Engineer: This site on Calmodulin-B mixes greasy methionines, leucines and phenylalanines with many glutamates. How does a helical minibinder cover the oily surface while accommodating so much negative charge?

The target is MADQLTEEQIAEFKEAFSLFDKDGDGTITTKELGTVMRSLGQNPTEAELQDMINEVDADGNGTIDFPEFLTMMARKMKETDSEEEIREAFRVFDKDGNGFISAAELRHVMTNLGEKLTDEEVDEMIREADIDGDGQVNYEEFVTMMTCK

The starting binder is ETVAETLEKIKEKLEKGGLTELEIMKILAKTLVLHVRYRRAMRRGPYPEGEEPITEEQYILIKEYFDMAAKQLRELQ

Folding the sequences together gives this model.
């Protein structure tokens, strides 16, 4: 997880962490986590913050050391990178470049890529991603489908 | 071809590197099909007659390989 970060990213994260490590003991409080992340240009929700805290603060002591912080940031950055990569992949399927994937477009692209899908299979793929029910898959729907568990 | 054999072939291609844009796009297409099949089965099960079930372990790989292929595609762009 932590091996996904560049040296420049690690240095930036350490600088931000150090500003909140007031007594120099190598830790920040869980209450400070959101503030540190926002100083790095992130905008986590309260639910995201709680999930991150639950994952690294197993002993419940209310503090986060820098290795734990790096692990949290590496995971967050990997999730963000995955979304960006999925958005790039969306362009493969949106051949017309209109911001939507229709059933006809999906069939055409998938056939050209060696996946011969029945009409029912194409409709299933659209239905799986089509949250708003308009019969097409937009950018955000595609990302949501690919990132949900 | 089984899902396991398909995933092993995809893994080998991604690890070898040097993939063309078209080869990467084919991987994206295959992993997307497998991704949708898993999600449909989780929502609606069972798998249609003749479709091999996809395990949770395989689903994790499917998502990982999709991300790896998308990353390589971005690097070519």
């Amino acid at each position: 997880m932590a091996d996904q970060l560049t040296e420049e990213q690690i240095a930036e994260f350490k600088e931000a962490f150090s500003l909140f490590d007031k007594d120099g003991d190598g830790t920040i409080t869980t209450k400070e986590l959101g503030t540190v992340m926002r100083s790095l240009g992130q905008n986590p929700t309260e639910a995201e913050l709680q999930d991150m805290i639950n994952e690294v603060d197993a002993d419940g002591n209310g503090t986060i050391d820098f290795p734990e912080f790096l692990t949290m940031m590496a995971r967050k950055m990997k999730e963000t990178d995955s979304e960006e990569e999925i958005r790039e992949a969306f362009r493969v399927f949106d051949k017309d470049g209109n911001g939507f994937i229709s059933a006809a477009e999906l069939r055409h692209v998938m056939t050209n890529l060696g996946e011969k899908l029945t009409d029912e299979e194409v409709d299933e793929m659209i239905r799986e991603a089509d949250i708003d029910g308009d019969g097409q898959v937009n950018y955000e729907e595609f990302v949501t489908m690919m990132t949900c568990k | 071809e089984t899902v396991a054999e398909t995933l092993e072939k995809i893994k080998e291609k991604l690890e070898k590197g040097g993939l063309t844009e078209l080869e990467i796009m084919k991987i994206l297409a295959k992993t997307l099909v497998l991704h949708v099949r898993y999600r449909r089965a989780m929502r609606r099960g069972p798998y249609p007659e003749g479709e091999e079930p996809i395990t949770e372990e395989q689903y994790i790989l499917i998502k990982e390989y999709f991300d790896m292929a998308a990353k390589q595609l971005r690097e070519l762009q």

Analyst: It lays its second and third helices across the site. Every structure and outcome here is a prediction, with no affinity measurement behind it. Mutations are always in the binder, and every residue we mention numbered above 77 is the target's. Each variant is built on, and compared with, the best design so far: the incumbent.

Engineer: What does Lys71Pro do?

Analyst: It comes out behind in the prediction. Lys71 rests against the target's Glu85, but with proline the binder finds no reliable placement. Proline lacks the backbone NH that a helix uses for hydrogen bonding, so it probably disrupts the third helix.

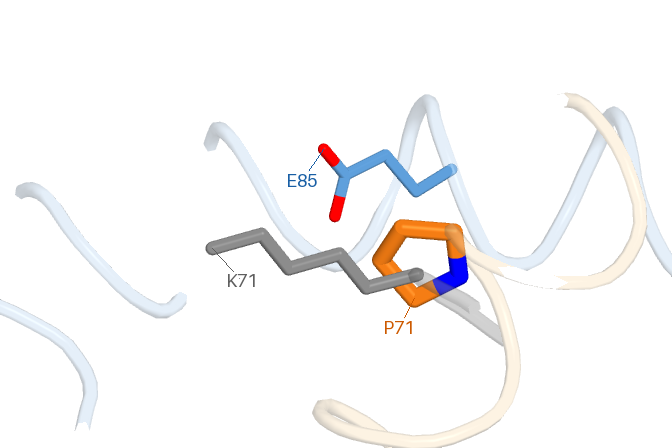
Lys71Pro near Glu85, with the old side chain gray, the new one orange and target residues blue. Throughout, dashed lines are the polar contacts of just the one model drawn; only those that persist from model to model count as bonds in the text.

Engineer: And Val36His+Pro48Lys?

Analyst: The pair comes out ahead and becomes the incumbent. In the second helix, Val36 touched the target's Met125, Glu128 and Met145; histidine lies against Glu124 and Met125 and hydrogen-bonds to Glu128. In the loop, Pro48 had no consistent partner, whereas lysine forms salt bridges with Glu120 and Glu124. Both plausibly suit this acidic edge, though neither can be credited alone.

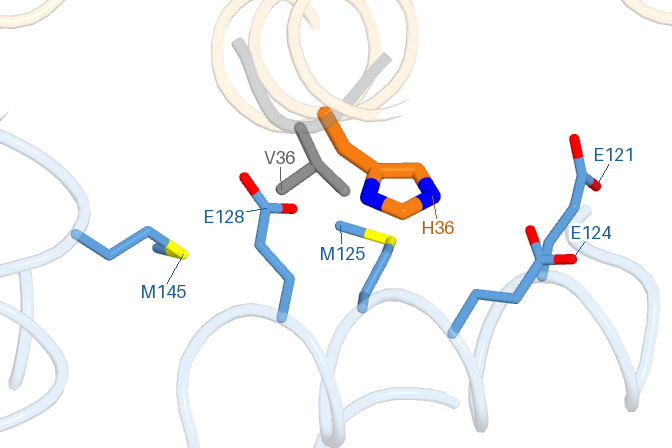
Val36His with the target's Glu121, Glu124, Met125, Glu128 and Met145.

Engineer: How does Met25Lys+Val33Ile+Lys48Tyr+Lys63Arg fare?

Analyst: It comes out level, so the incumbent stays. Lys25 keeps methionine's contacts with the target's Val92 and Leu113, while Ile33 retains Leu117 but loses Glu115. Tyr48 gives up the loop's salt bridges, and Arg63 gains a hydrogen bond to the Met146 backbone. Gains and losses may cancel.

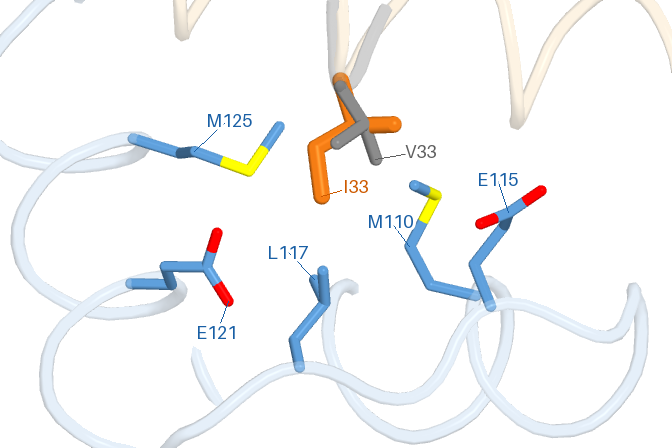
Val33Ile with the target's Met110, Glu115, Leu117, Glu121 and Met125.

Engineer: What about Arg40Leu+Phe66Met?

Analyst: The prediction puts it far behind. Leucine cannot replace Arg40's salt bridge with the target's Glu124. In the third helix, Phe66 spanned Ala89, Phe142 and Met146, but methionine holds only Met146. Either the lost charge pair or the thinner hydrophobic packing could be responsible.

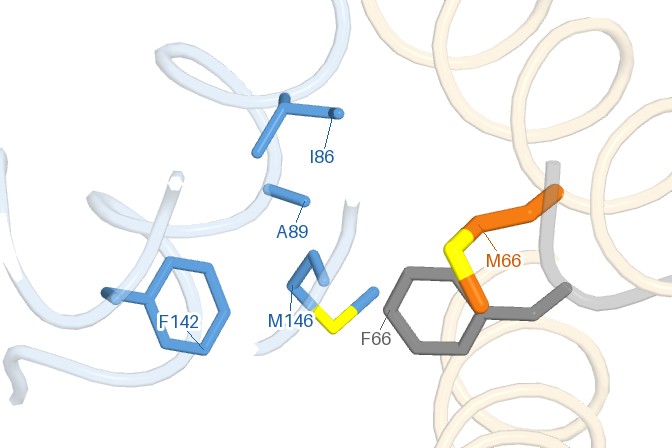
Phe66Met with the target's Ile86, Ala89, Phe142 and Met146.

Engineer: Suppose we take Met25Lys by itself.

Analyst: That comes out ahead and is carried forward. This second-helix position touches the target's Val92 and Leu113 both before and after, so its own contacts don't explain the gain. Elsewhere, the binder's Lys63 picks up a hydrogen bond to the Cys148 backbone, and its Arg74 settles against Glu84.

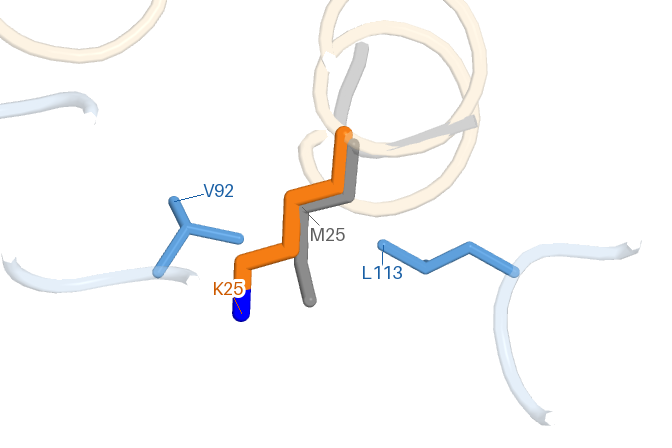
Met25Lys beside the target's Val92 and Leu113.

Engineer: Does Lys71Arg change anything?

Analyst: The prediction is about even, and the incumbent stands. Arginine keeps lysine's contact with the target's Glu85 and adds a salt bridge. An exposed charge pair competes with water, which may be why it adds so little.

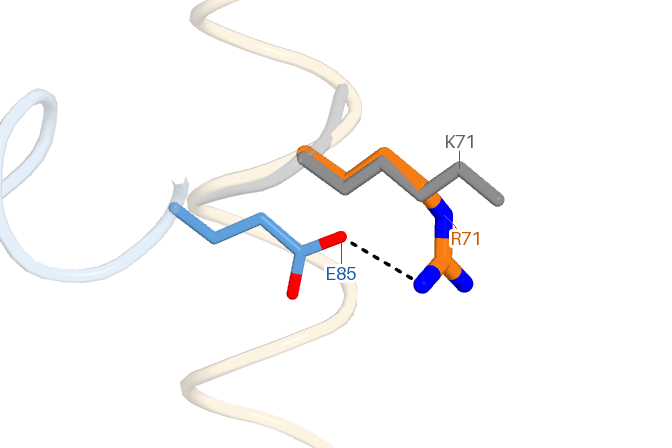
Lys71Arg beside the target's Glu85.

Engineer: And the opposite exchange, Arg40Lys?

Analyst: It comes out neither ahead nor behind, so Arg40 stays. Lysine preserves the salt bridge with the target's Glu124, although the binder's Lys48 loses its own bridge to that residue. Either positive side chain seems to serve at this spot on the second helix.

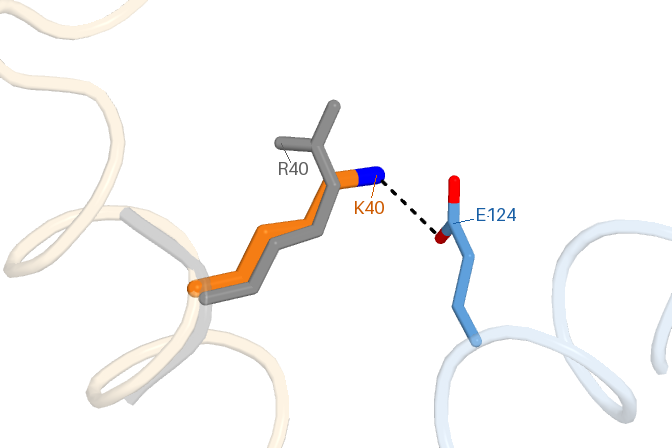
Arg40Lys beside the target's Glu124.

Engineer: Where does Lys25Arg+Leu32Glu+Arg44Lys+Asp67Ser land?

Analyst: Far behind in the prediction, with no dependable bound arrangement. In the incumbent, Lys25 touches the target's Val92 and Leu113, Leu32 nestles against Phe93 and Met125, and Arg44 and Asp67 each sit near a like charge. Burying glutamate in Leu32's oily surroundings is the likeliest problem, but it isn't isolated.

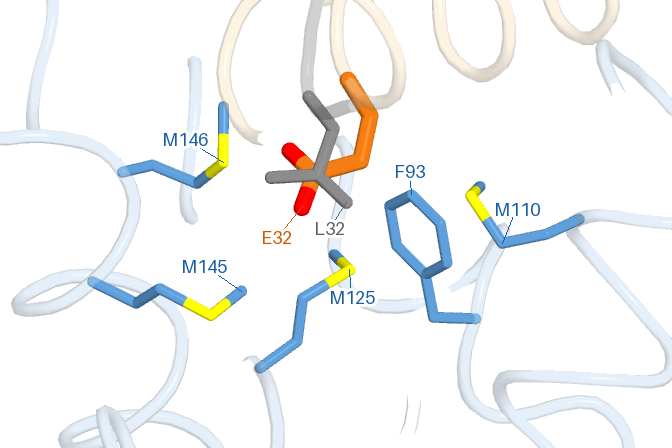
Leu32Glu among the target's Phe93, Met110, Met125, Met145 and Met146.

Engineer: What happens with Tyr59Glu+Phe66Arg?

Analyst: This pair comes out behind by a wide margin. Tyr59, in the third helix, only grazed the target's Cys148 and Lys149, and glutamate finds no lasting partner. Arg66 reaches Ile86 and Met146, hydrogen-bonding to the latter's backbone, but abandons Ala89 and Phe142. A charged group is probably a poor substitute for the ring in that hydrophobic pocket.

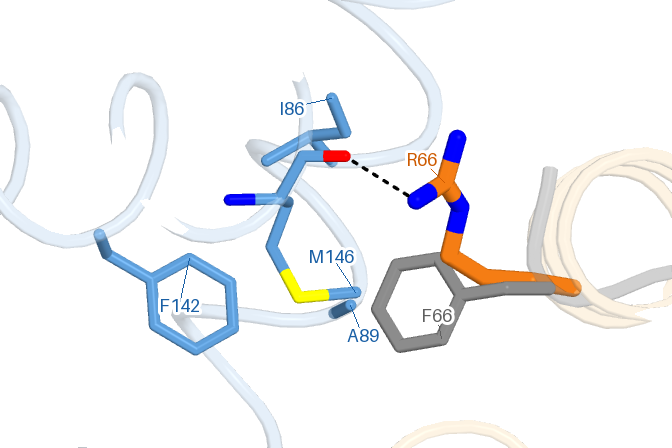
Phe66Arg with the target's Ile86, Ala89, Phe142 and Met146.

Engineer: How about Lys25Gln+Leu28Ile+Asp67Met+Lys71Arg?

Analyst: It comes out ahead, and all four mutations enter the incumbent. Gln25 keeps the target's Val92 and Leu113, and Ile28, in the second helix, adds Phe93 to leucine's contact with Ala89. In the third helix, Asp67 sat uncomfortably near Glu85, whereas methionine lies along Ser82, Glu85 and Ile86. Arg71 bridges to Glu85. The binder's Leu32 also trades Met125 for Met110, Phe142 and Met146.

Lys71Arg alone made little difference, so better packing and relief of repulsion are plausible causes, though no single mutation can claim the gain.

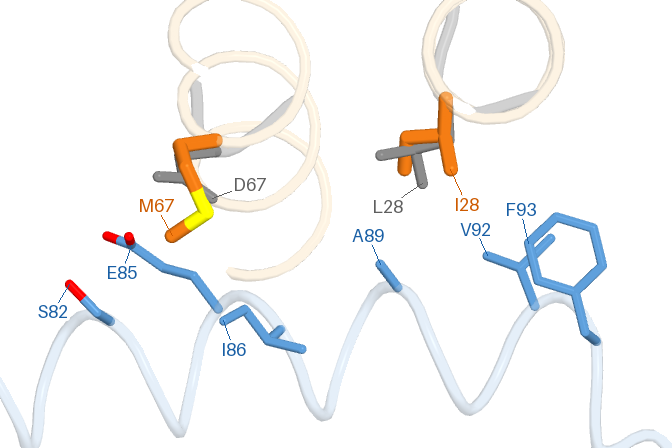
Asp67Met and Leu28Ile with the target's Ser82, Glu85, Ile86, Ala89, Val92 and Phe93.

Engineer: What comes of Ile28Val+Lys30Tyr+Arg43Lys+Ala70Val?

Analyst: It falls far behind, and the predicted docking becomes uncertain. Valine shortens the side chain that reached the target's Ala89 and Phe93, tyrosine removes the charge that paired with Glu115, and lysine replaces an arginine resting on Glu128. Val70 adds bulk where alanine met Glu85. Any of these could contribute.

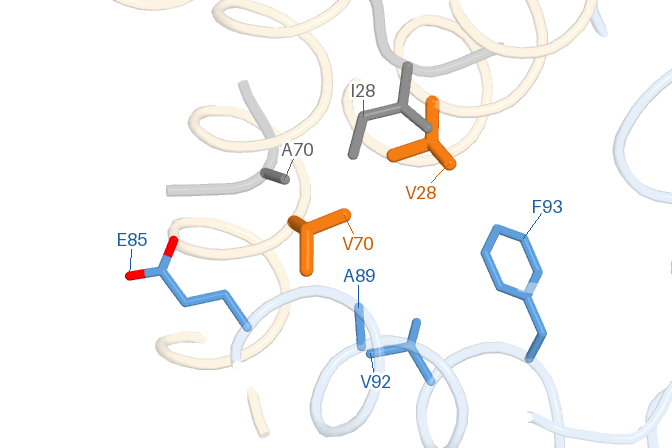
Ala70Val and Ile28Val with the target's Glu85, Ala89, Val92 and Phe93.

Engineer: And Tyr59Leu+Phe66Leu?

Analyst: That variant comes out behind. Leu59 loses tyrosine's faint touch on the target's tail, and Leu66 keeps Met146 but lets go of Ala89 and Phe142. Although the mutations come together, this suggests that hydrophobic character without the ring's reach is not enough at position 66.

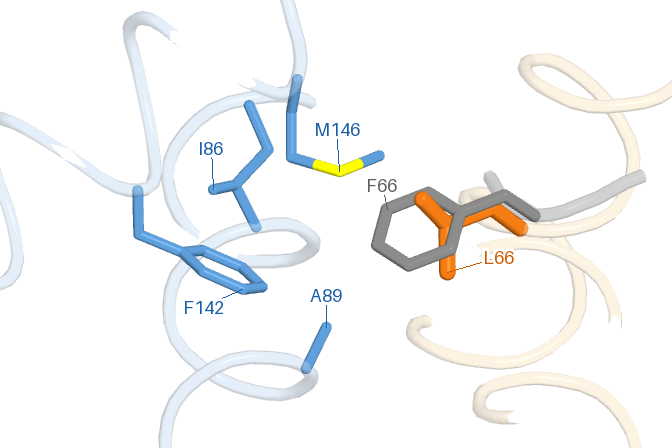
Phe66Leu with the target's Ile86, Ala89, Phe142 and Met146.

Engineer: What does the prediction make of Lys30Arg+Arg44Lys?

Analyst: Roughly a tie, which leaves the incumbent in place. Arg30 reproduces lysine's contact and salt bridge with the target's Glu115. Lys44 disengages, giving up a bridge to Glu124 but also escaping the like charge of Arg127, and those effects may offset each other.

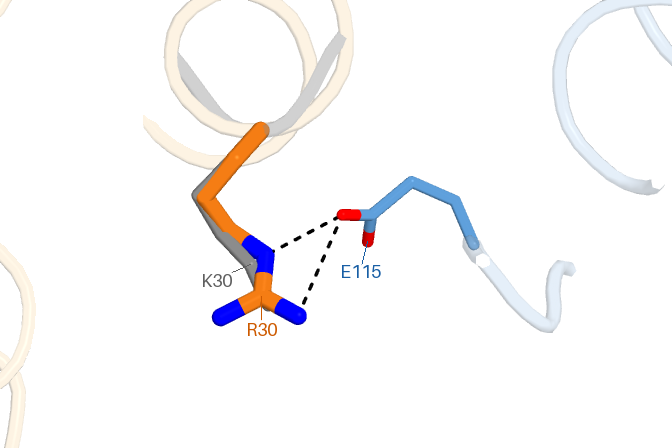
Lys30Arg beside the target's Glu115.

Engineer: How does Phe66Trp do?

Analyst: It comes out behind in the prediction. Tryptophan keeps the target's Ala89, Phe142 and Met146 and adds Ile86. However, the binder's Leu32 loses Met110 and Phe142 while regaining Met125, and its Val33 loses Met110. The larger ring appears to make its extra contact at the expense of the second helix's fit.

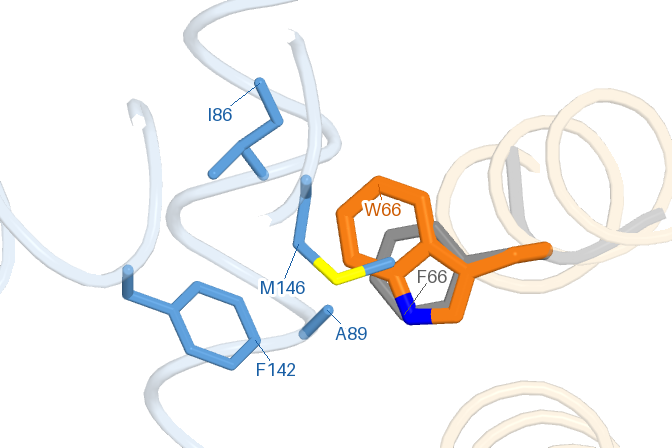
Phe66Trp with the target's Ile86, Ala89, Phe142 and Met146.

Engineer: What about Lys26Ala+Ile28Gln?

Analyst: The prediction leaves it a long way behind. Lys26 lay against the target's Leu113, which alanine scarcely reaches. Gln28 loses Phe93 and only brushes Ala89, and the binder's Leu32 and Val33 both slip off Met110. A shortened side chain and a polar amide probably leave this oily surface poorly covered.

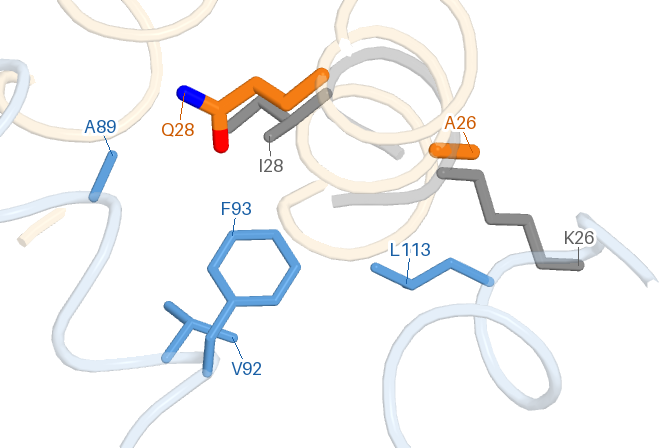
Ile28Gln and Lys26Ala with the target's Ala89, Val92, Phe93 and Leu113.

Engineer: And Ala29Lys+Val33Ile+His36Arg+Leu73Gln?

Analyst: It comes out far behind, with no trustworthy model of the complex. In the incumbent, Ala29 fits against the target's Met110 and Leu113, Val33 meets Met110 and Glu115, His36 hydrogen-bonds to Glu128, and Leu73 touches Glu88. Forcing a long, charged lysine into alanine's space is a reasonable suspect, but the other mutations may share the blame.

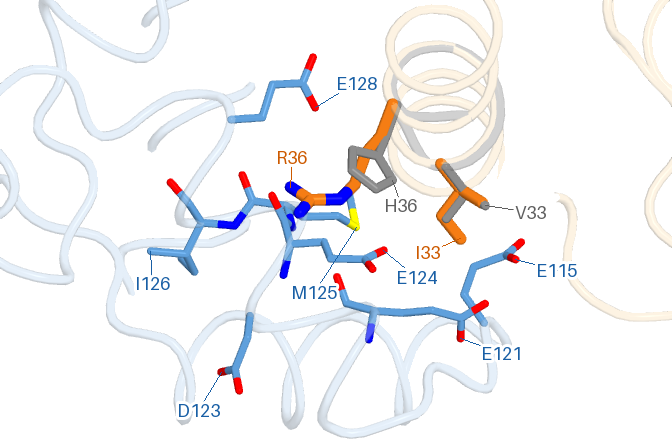
His36Arg and Val33Ile, laid onto the incumbent's pose, near the target's Glu115, Glu121, Glu124, Met125 and Glu128.

Engineer: Where does Gln25Trp+Lys26Tyr come out?

Analyst: Far behind in the prediction, which cannot settle on how it docks. The original pair covers the target's Val92 and Leu113 with slender, flexible side chains. Adjacent aromatic rings may be too bulky there, however hydrophobic the surface.

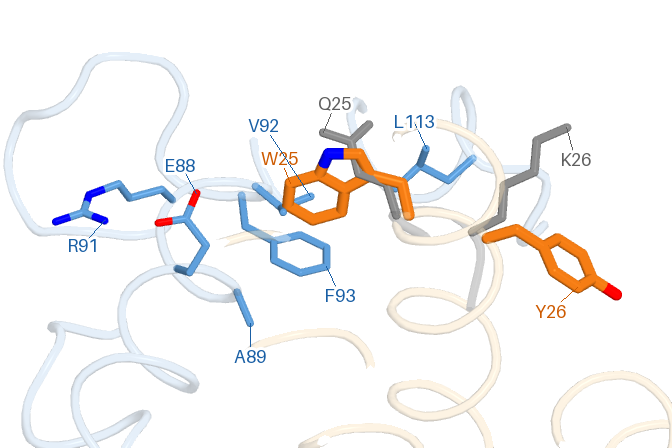
Gln25Trp and Lys26Tyr, laid onto the incumbent's pose, near the target's Glu88, Ala89, Arg91, Val92, Phe93 and Leu113.

Engineer: Which design is best overall?

Analyst: The one carrying Met25Gln+Leu28Ile+Val36His+Pro48Lys+Asp67Met+Lys71Arg. It comes out far ahead of the start in the prediction, and its interface is confidently modelled.

Its sequence is ETVAETLEKIKEKLEKGGLTELEIQKIIAKTLVLHHRYRRAMRRGPYKEGEEPITEEQYILIKEYFMMAARQLRELQ

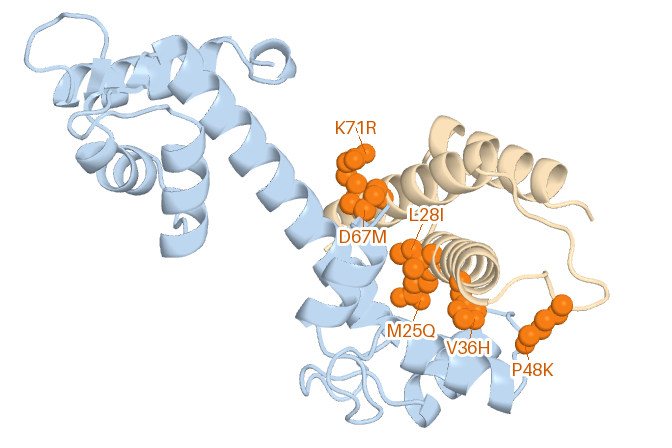
The final complex, with the target pale blue, the binder pale orange and side chains that differ from the start as orange spheres.

Engineer: So what does this target want from a binder?

Analyst: The predictions favor a closely fitted hydrophobic center. The binder's Ile28, Ala29, Leu32 and Val33 cover the target's Ala89, Phe93, Met110 and Leu113, while Phe66 spans Ala89, Phe142 and Met146. Every variant replacing Phe66 comes out behind, and Met67 extends the packing beside it. Flexible side chains suit binder positions 25 and 26.

Around that center, they favor positive charges and hydrogen-bond donors facing the target's glutamates: Lys30 at Glu115, His36 and Arg39 at Glu128, Arg40 and Lys48 at Glu124, and Arg71 at Glu85. Lysine and arginine look interchangeable at binder positions 30, 40 and 71.

They disfavor proline within the third helix and tryptophan at position 66. Less certainly, because those mutations come in groups, they argue against charged or polar groups at positions 28, 29, 32 and 66, acid at 67, and aromatic bulk at 25 and 26 together.